The surface this nanobody covers is a long, proline-rich loop and the neighbouring strands of a beta/gamma crystallin domain-containing protein from Streptomycetaceae. All structures here are computed, and each change in binding reflects a model's judgement of the interface, not a measurement.

Target: MNQTSCTTGDLLHIWGHYTRPLISGPSGPFEFCAANAGTMGLGIGAWVDKISTGNNDIQMNDANGATVRISRWNIVTFPNQPPNIASIQIF

Starting nanobody: QVQLQESGGGLVQAGGSLRLSCAASGRTGQIVVMGWFRQAPGKEREFVTAIYFFVDLTNYADSVKGRFTISRDNAKNTAYLQMNSLKPEDTAVYYCAGEVYTYRGGPTFYDYWGQGTQVTVSS

This is the structural model for those sequences.
Amino acid sequence: MNQTSCTTGDLLHIWGHYTRPLISGPSGPFEFCAANAGTMGLGIGAWVDKISTGNNDIQMNDANGATVRISRWNIVTFPNQPPNIASIQIF
Amino acid sequence: QVQLQESGGGLVQAGGSLRLSCAASGRTGQIVVMGWFRQAPGKEREFVTAIYFFVDLTNYADSVKGRFTISRDNAKNTAYLQMNSLKPEDTAVYYCAGEVYTYRGGPTFYDYWGQGTQVTVSS
Repeated sequence: MNQTSCTTGDLLHIWGHYTRPLISGPSGPFEFCAANAGTMGLGIGAWVDKISTGNNDIQMNDANGATVRISRWNIVTFPNQPPNIASIQIF
Repeated sequence: QVQLQESGGGLVQAGGSLRLSCAASGRTGQIVVMGWFRQAPGKEREFVTAIYFFVDLTNYADSVKGRFTISRDNAKNTAYLQMNSLKPEDTAVYYCAGEVYTYRGGPTFYDYWGQGTQVTVSS
């Protein structure tokens, strides 16, 4: 899995935010784009607000061990509560 | 096992500058965050700044905003702290700390710490 600039719609594109105590690292919104198979750990306190899978089949692994699979060419938002995600995998 | 090594500390006059480096080695896995803390004699350790390695997100303690800048070089697993306009109040041991993603780890901020590097700012 390779991080890249968010330049094209075929990329995995994640909009999220970190919620952390001040002394534990930055809090705030983030964007992240990637391609190619592999896994990226997001660390503690990552909440996924929106995801566009582009040309990627993916799995989100939440902080409690639950998983969600999303197939390519989908855009998903989380209108009630963003999930707390520990890692994301591209197949 | 991750090892963090600070470098760049020393003695500098007030108004001067120093650049600290923190290099990660060993089984580094995926570094999520690297940060800097400092501890002056007789005081509790305080947060200075931190940076994420995969997104553009940083923060700074109020006491260093505008004077200190954190940056990273992902290819070298290294974070840098540029300290400008140094004051005697910045005198402390500076510690690098890192959060590394593991598939087996519990929720732990800053799993790894360096041994510290002394920064002394003379008036």

Numbering is sequential along each chain, with no antibody scheme. CDR1 lies on target M40 to G43, CDR2 around target P26 and F30, and CDR3 against target R20, S24 and I44. Every substitution is in the binder and is made on the running best.

We begin in CDR2 with F53->M/L57->Y. F53 has no stable contact, while L57 rests on target Y18 and P26 to G28. The predicted interface is worse than the starting one. M53 still holds nothing, and Y57 hydrogen-bonds to the target backbone from P26 to G28, but binder Q30 lets go of target G41. The new bonds may come at the cost of shifting the nanobody.

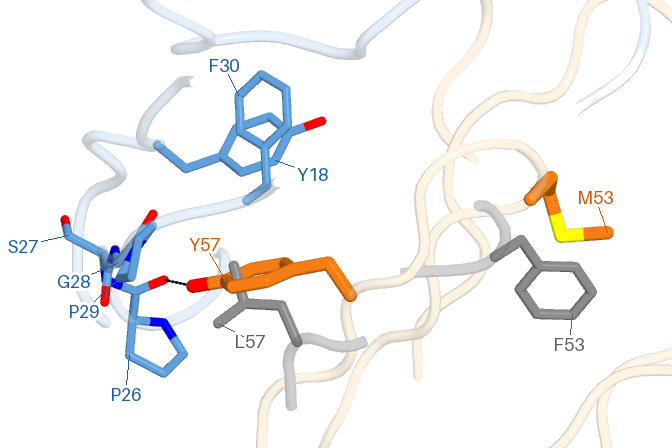
F53->M/L57->Y near target Y18 and P26 to F30, with old side chains gray, new ones orange and target residues blue. Dashes in these pictures mark polar contacts in a single prediction; some don't hold up in repeat predictions, and the text doesn't count them.

L57->S/F109->Y changes the same leucine and a CDR3 ring lying on target R20, P21, S24 and I44. Predicted affinity drops sharply. The model cannot place the nanobody with confidence; serine may be too small to supply the leucine's packing, though the pair cannot be separated.

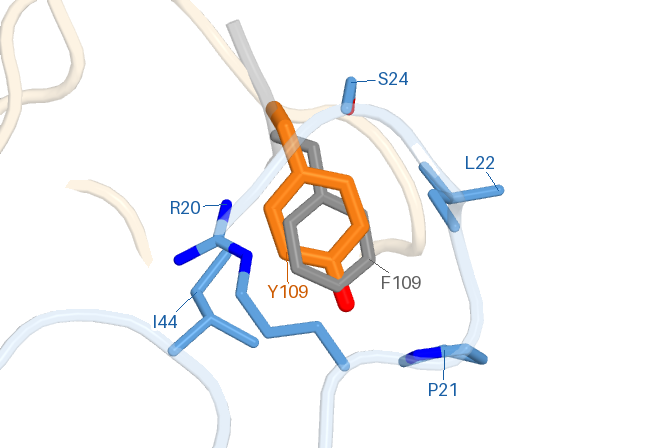
F109->Y beside target R20, P21, S24 and I44.

V55->P replaces a valine touching target F30. This is expected to weaken the complex. Proline reaches target Y18 and F32 as well, but the hydrogen bonds from binder Y52 to target P26 and binder Q30 to target G41 go. Its constrained backbone may reshape CDR2.

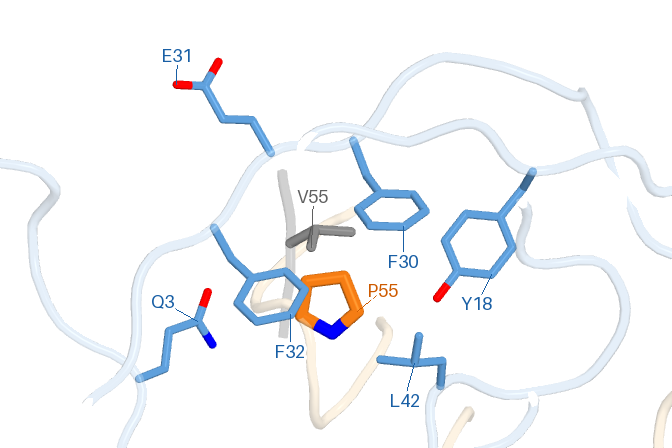
V55->P among target Y18, F30 and F32.

Next is Y52->N/N59->S. Both sit on target P26, and Y52 also packs against target Y18 and R20 and hydrogen-bonds to R20 and the P26 backbone. The modelled interface improves, making this the running best. N52 only grazes target Y18 and P26, and S59 stays on P26. The contacts do not explain the gain, though smaller side chains might let the target loop settle.

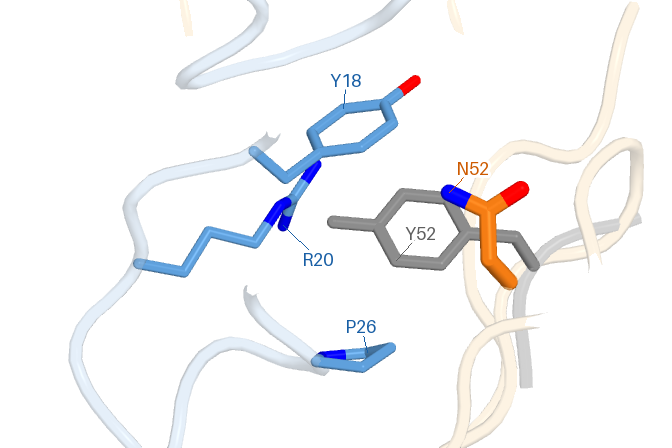
Y52->N near target Y18, R20 and P26.

V55->S/Y110->S puts serines in place of the valine on target F30 and a tyrosine that lies on target S24 and now bonds to the G25 backbone. Computed affinity falls far below the running best. No reliable pose emerges, plausibly because two packing groups shrink at once.

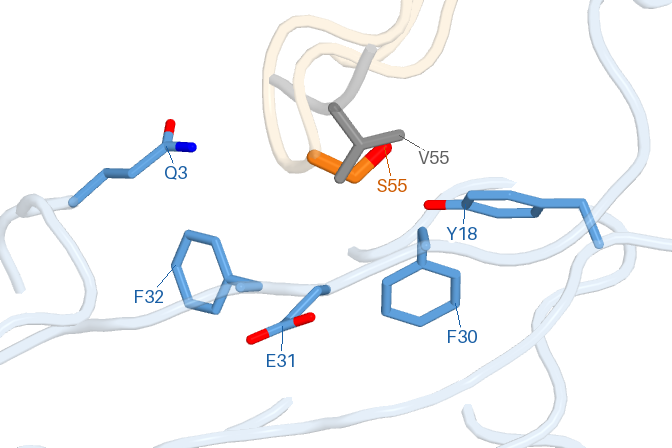
V55->S near target Y18, F30 and F32.

Y110->W changes only that tyrosine beside target S24 and G25. It is expected to strengthen the complex and is carried forward. Tryptophan stays on target S24 and bonds to the backbone of I23 instead, while binder F54 gains target M40 and binder F109 regains target R20. The indole probably suits this loop by combining a broad face with a donor for an exposed carbonyl.

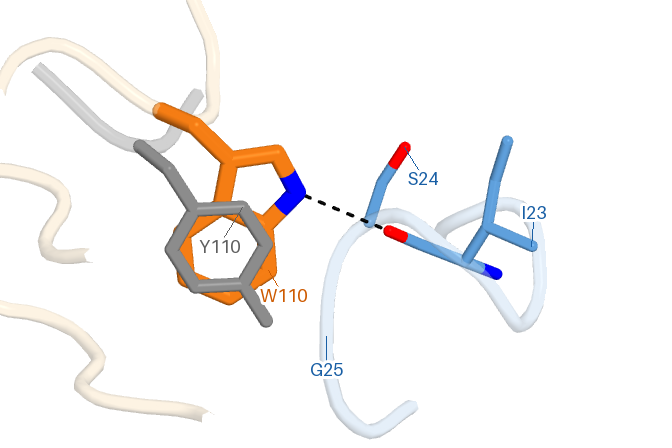
Y110->W against target I23, S24 and G25.

F54->W/V55->I enlarges two neighbours: F54, which touches target M40 and bonds through its backbone to target Q3, and V55 on target F30. The predicted interface is far worse. The nanobody has no convincing placement, so crowding is only a guess.

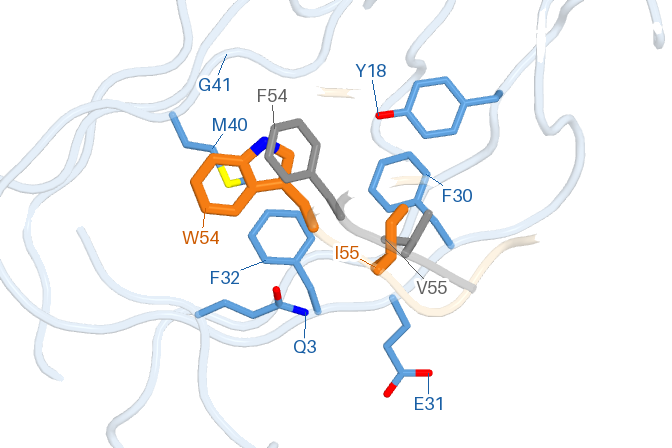
F54->W/V55->I near target Q3, F30 and M40.

In V33->I/Y101->F, the CDR1 valine just brushes target R20, G25 and P26, and the tyrosine covers target G41 and S87, hydrogen-bonding to the latter. The pair lowers predicted affinity. I33 packs against target R20 and P26, and F101 keeps its packing but loses the bond. The missing hydroxyl or the added bulk could be responsible.

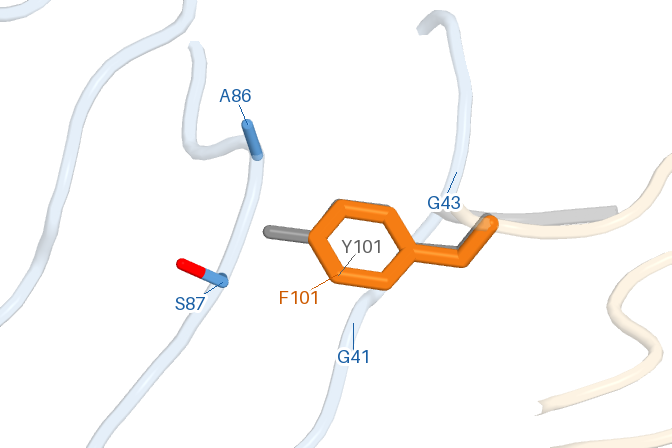
Y101->F beside target G41, A86 and S87.

P107->I replaces a CDR3 proline resting on target I44. The complex is expected to be about as strong as before, and the running best stays. Isoleucine finds no lasting contact, suggesting that the proline's packing matters little.

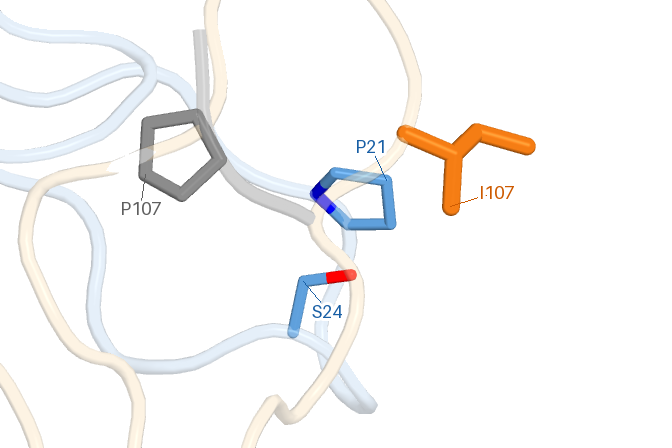
P107->I near target P21 and S24, with the old binder laid onto the new pose.

V55->P/S59->N alters the residues on target F30 and P26, respectively. The modelled interface is much poorer. Proline again spreads over target Y18, F30 and F32, and N59 bonds to the target backbone at L22 and G25, but binder Q30 loses target M40 and G41. As with proline alone, CDR2 seems to gain contacts at CDR1's expense.

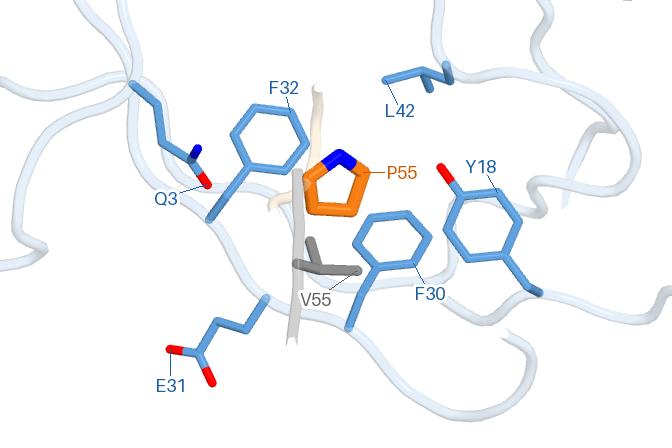
V55->P near target Y18, F30 and F32.

V55->I/L57->V moves a methylene's worth of bulk from the residue over target Y18 and P26 to G28 to the one on target F30. Predicted affinity falls steeply. No trustworthy pose results, which hints that shape matters here beyond hydrophobicity.

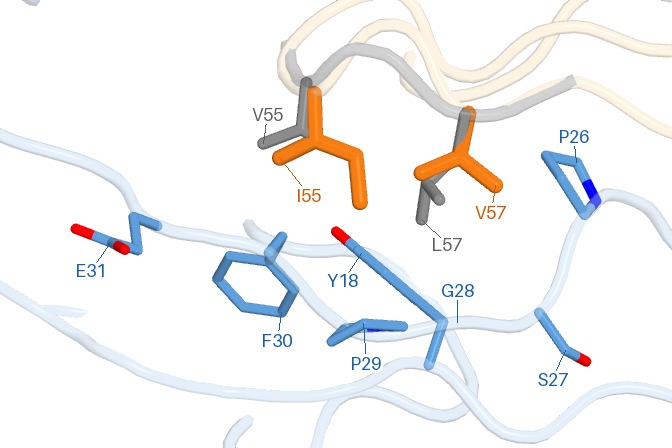
V55->I/L57->V near target Y18 and P26 to F30, with the variant laid onto the earlier design's pose.

Y101->E exchanges the ring on target G41 and S87 for a carboxylate. This is expected to loosen the complex. Glutamate bonds to the target G41 backbone but leaves S87, and binder Q30 loses its own bond to G41. A flat ring probably covers this glycine better than a flexible, charged chain.

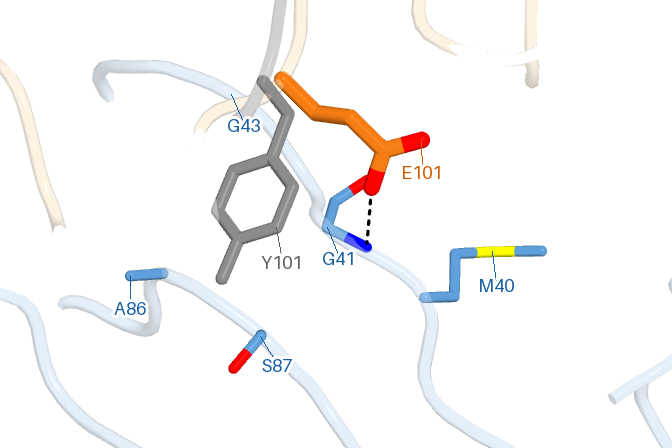
Y101->E near target G41, A86 and S87.

F54->Y/S59->K adds a hydroxyl to the ring on target M40 and a long cation where serine meets target P26. The computed interface is far below the running best. With the pose uncertain, neither substitution can be singled out.

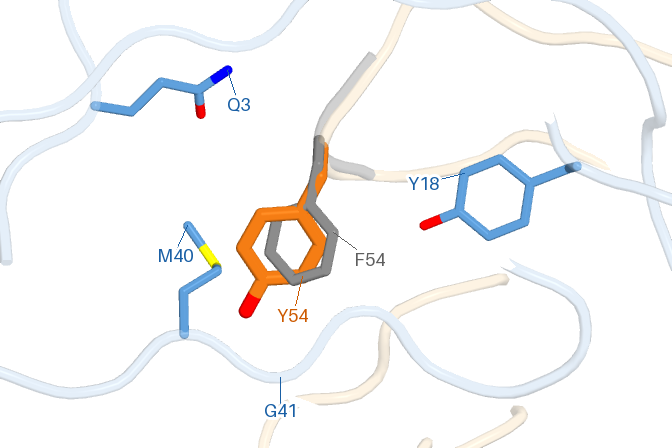
F54->Y near target Q3 and M40, with the variant laid onto the earlier design's pose.

P107->N/F109->Y changes two residues on target I44, with F109 also touching target R20 and S24. Predicted affinity rises, and this becomes the running best. N107 hardly meets target I44, Y109 adds target P21, and binder Q30 gains a bond to the target T39 backbone. Either substitution could be responsible, but tyrosine's fit here points to L57->S as the likelier problem in the second round.

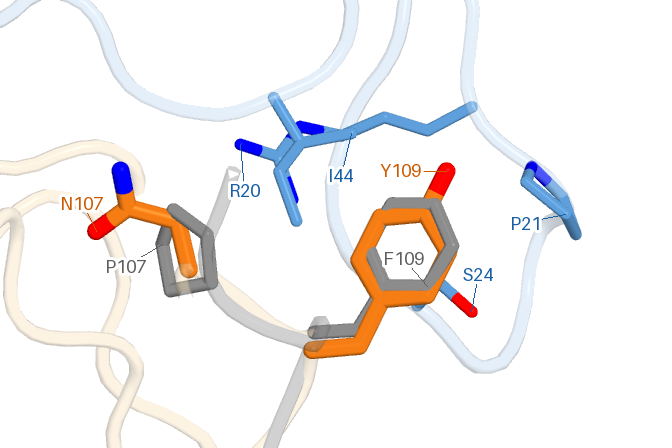
P107->N/F109->Y beside target R20, P21, S24 and I44.

Y101->R/Y109->W replaces one tyrosine on target G41, A86 and S87 and another on target R20, P21, S24 and I44. The complex is expected to be much weaker. R101 keeps only target G41, W109 loses target R20, and binder Q30 releases target T39 to G41. As with glutamate, removing the ring at 101 may unsettle CDR1.

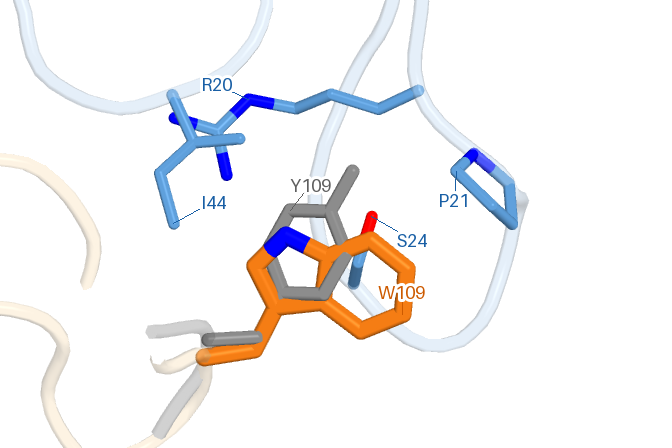
Y109->W near target R20, P21, S24 and I44.

L57->R/Y103->V changes the leucine over target Y18 and P26 to G28, and a tyrosine that now has no stable contact. The predicted interface is far worse. The model finds no dependable pose; I suspect the charge on a largely nonpolar patch, though Y103 could be supporting CDR3.

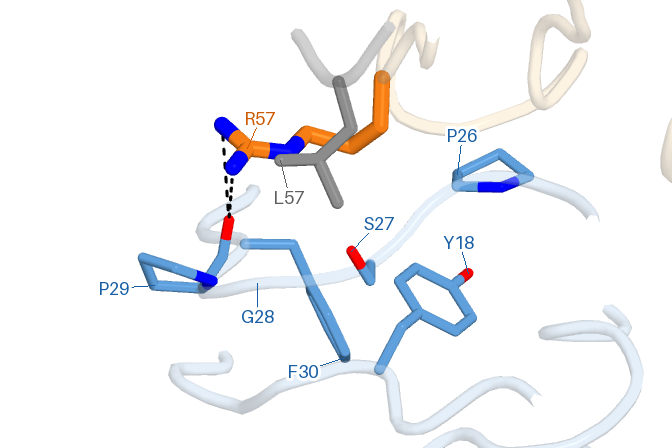
L57->R near target Y18 and P26 to F30.

S59->I/Y109->T enlarges the serine on target P26 and shrinks the ring spanning target R20, P21, S24 and I44. Modelled affinity drops a long way. I59 adds target L22 and G25, but T109 holds only target I44, probably being too short to bridge the two target loops.

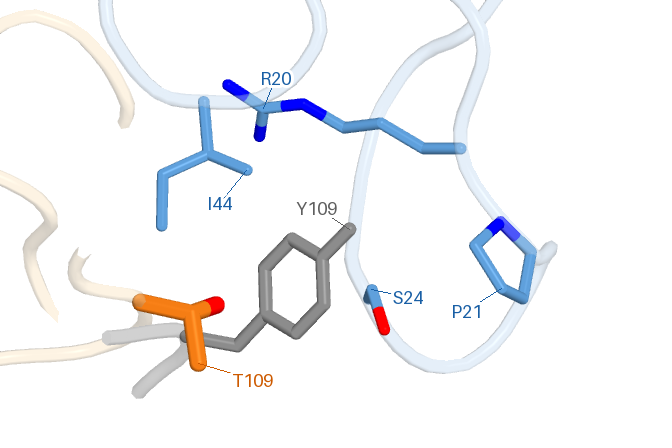
Y109->T near target R20, P21, S24 and I44.

N52->I/V55->W changes the asparagine grazing target Y18 and P26 and the valine on target F30. This is expected to weaken the complex greatly. I52 packs on both its neighbours, and W55 reaches target Y18, F30, F32 and M40, yet binder F54 loses its bond to target Q3 and binder L57 leaves target Y18. The bulk seems to displace existing contacts.

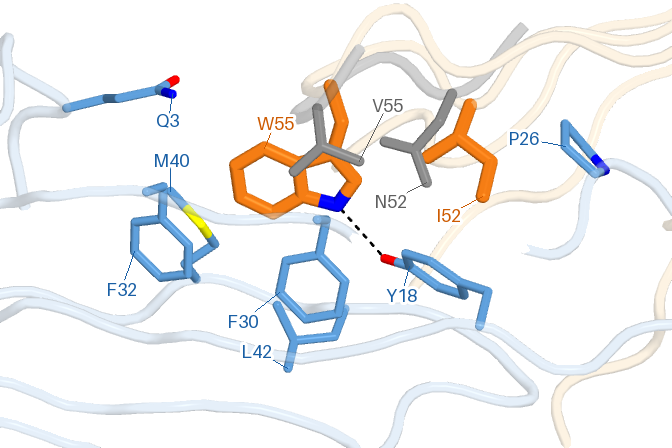
N52->I/V55->W among target Y18, P26, F30, F32 and M40.

The best design overall carries Y52->N/N59->S, Y110->W and P107->N/F109->Y. Its interface is confidently modelled and predicted to be far better than the starting one.

Final nanobody: QVQLQESGGGLVQAGGSLRLSCAASGRTGQIVVMGWFRQAPGKEREFVTAINFFVDLTSYADSVKGRFTISRDNAKNTAYLQMNSLKPEDTAVYYCAGEVYTYRGGNTYWDYWGQGTQVTVSS

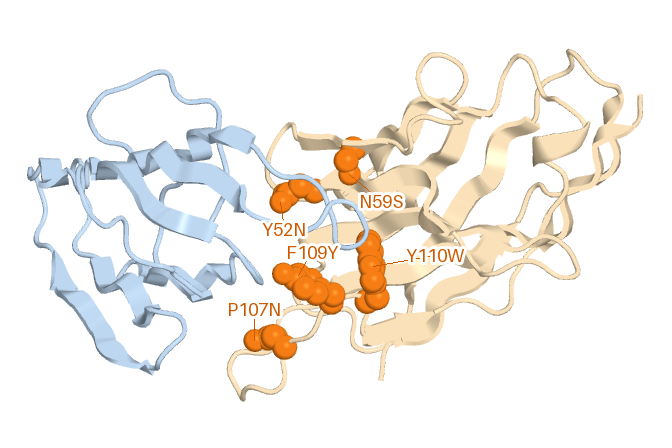
The final complex, target pale blue and binder pale orange, with side chains that differ from the start as orange spheres.

For this target, the predictions favor aromatic rings in CDR3: Y101 over target G41 and S87, Y109 between target R20 and I44, and W110 on target S24, bonded to the I23 backbone. Binder E99 keeps a salt bridge to target R20, binder Q30 bonds to the target backbone at T39 and G41, and framework F47 rests on target L22 and I23, though none of these three was varied. Position 107 appears tolerant.

In CDR2 they favor small polar residues at 52 and 59 around target P26, with F54 on target M40, V55 on target F30 and L57 across target Y18 and P26 to G28. Much of that evidence comes from paired substitutions. They disfavor proline at 55, extra bulk in CDR2, loss of the rings at 101, 109 or 110, and new contacts that come with CDR1 losing its hold on target G41.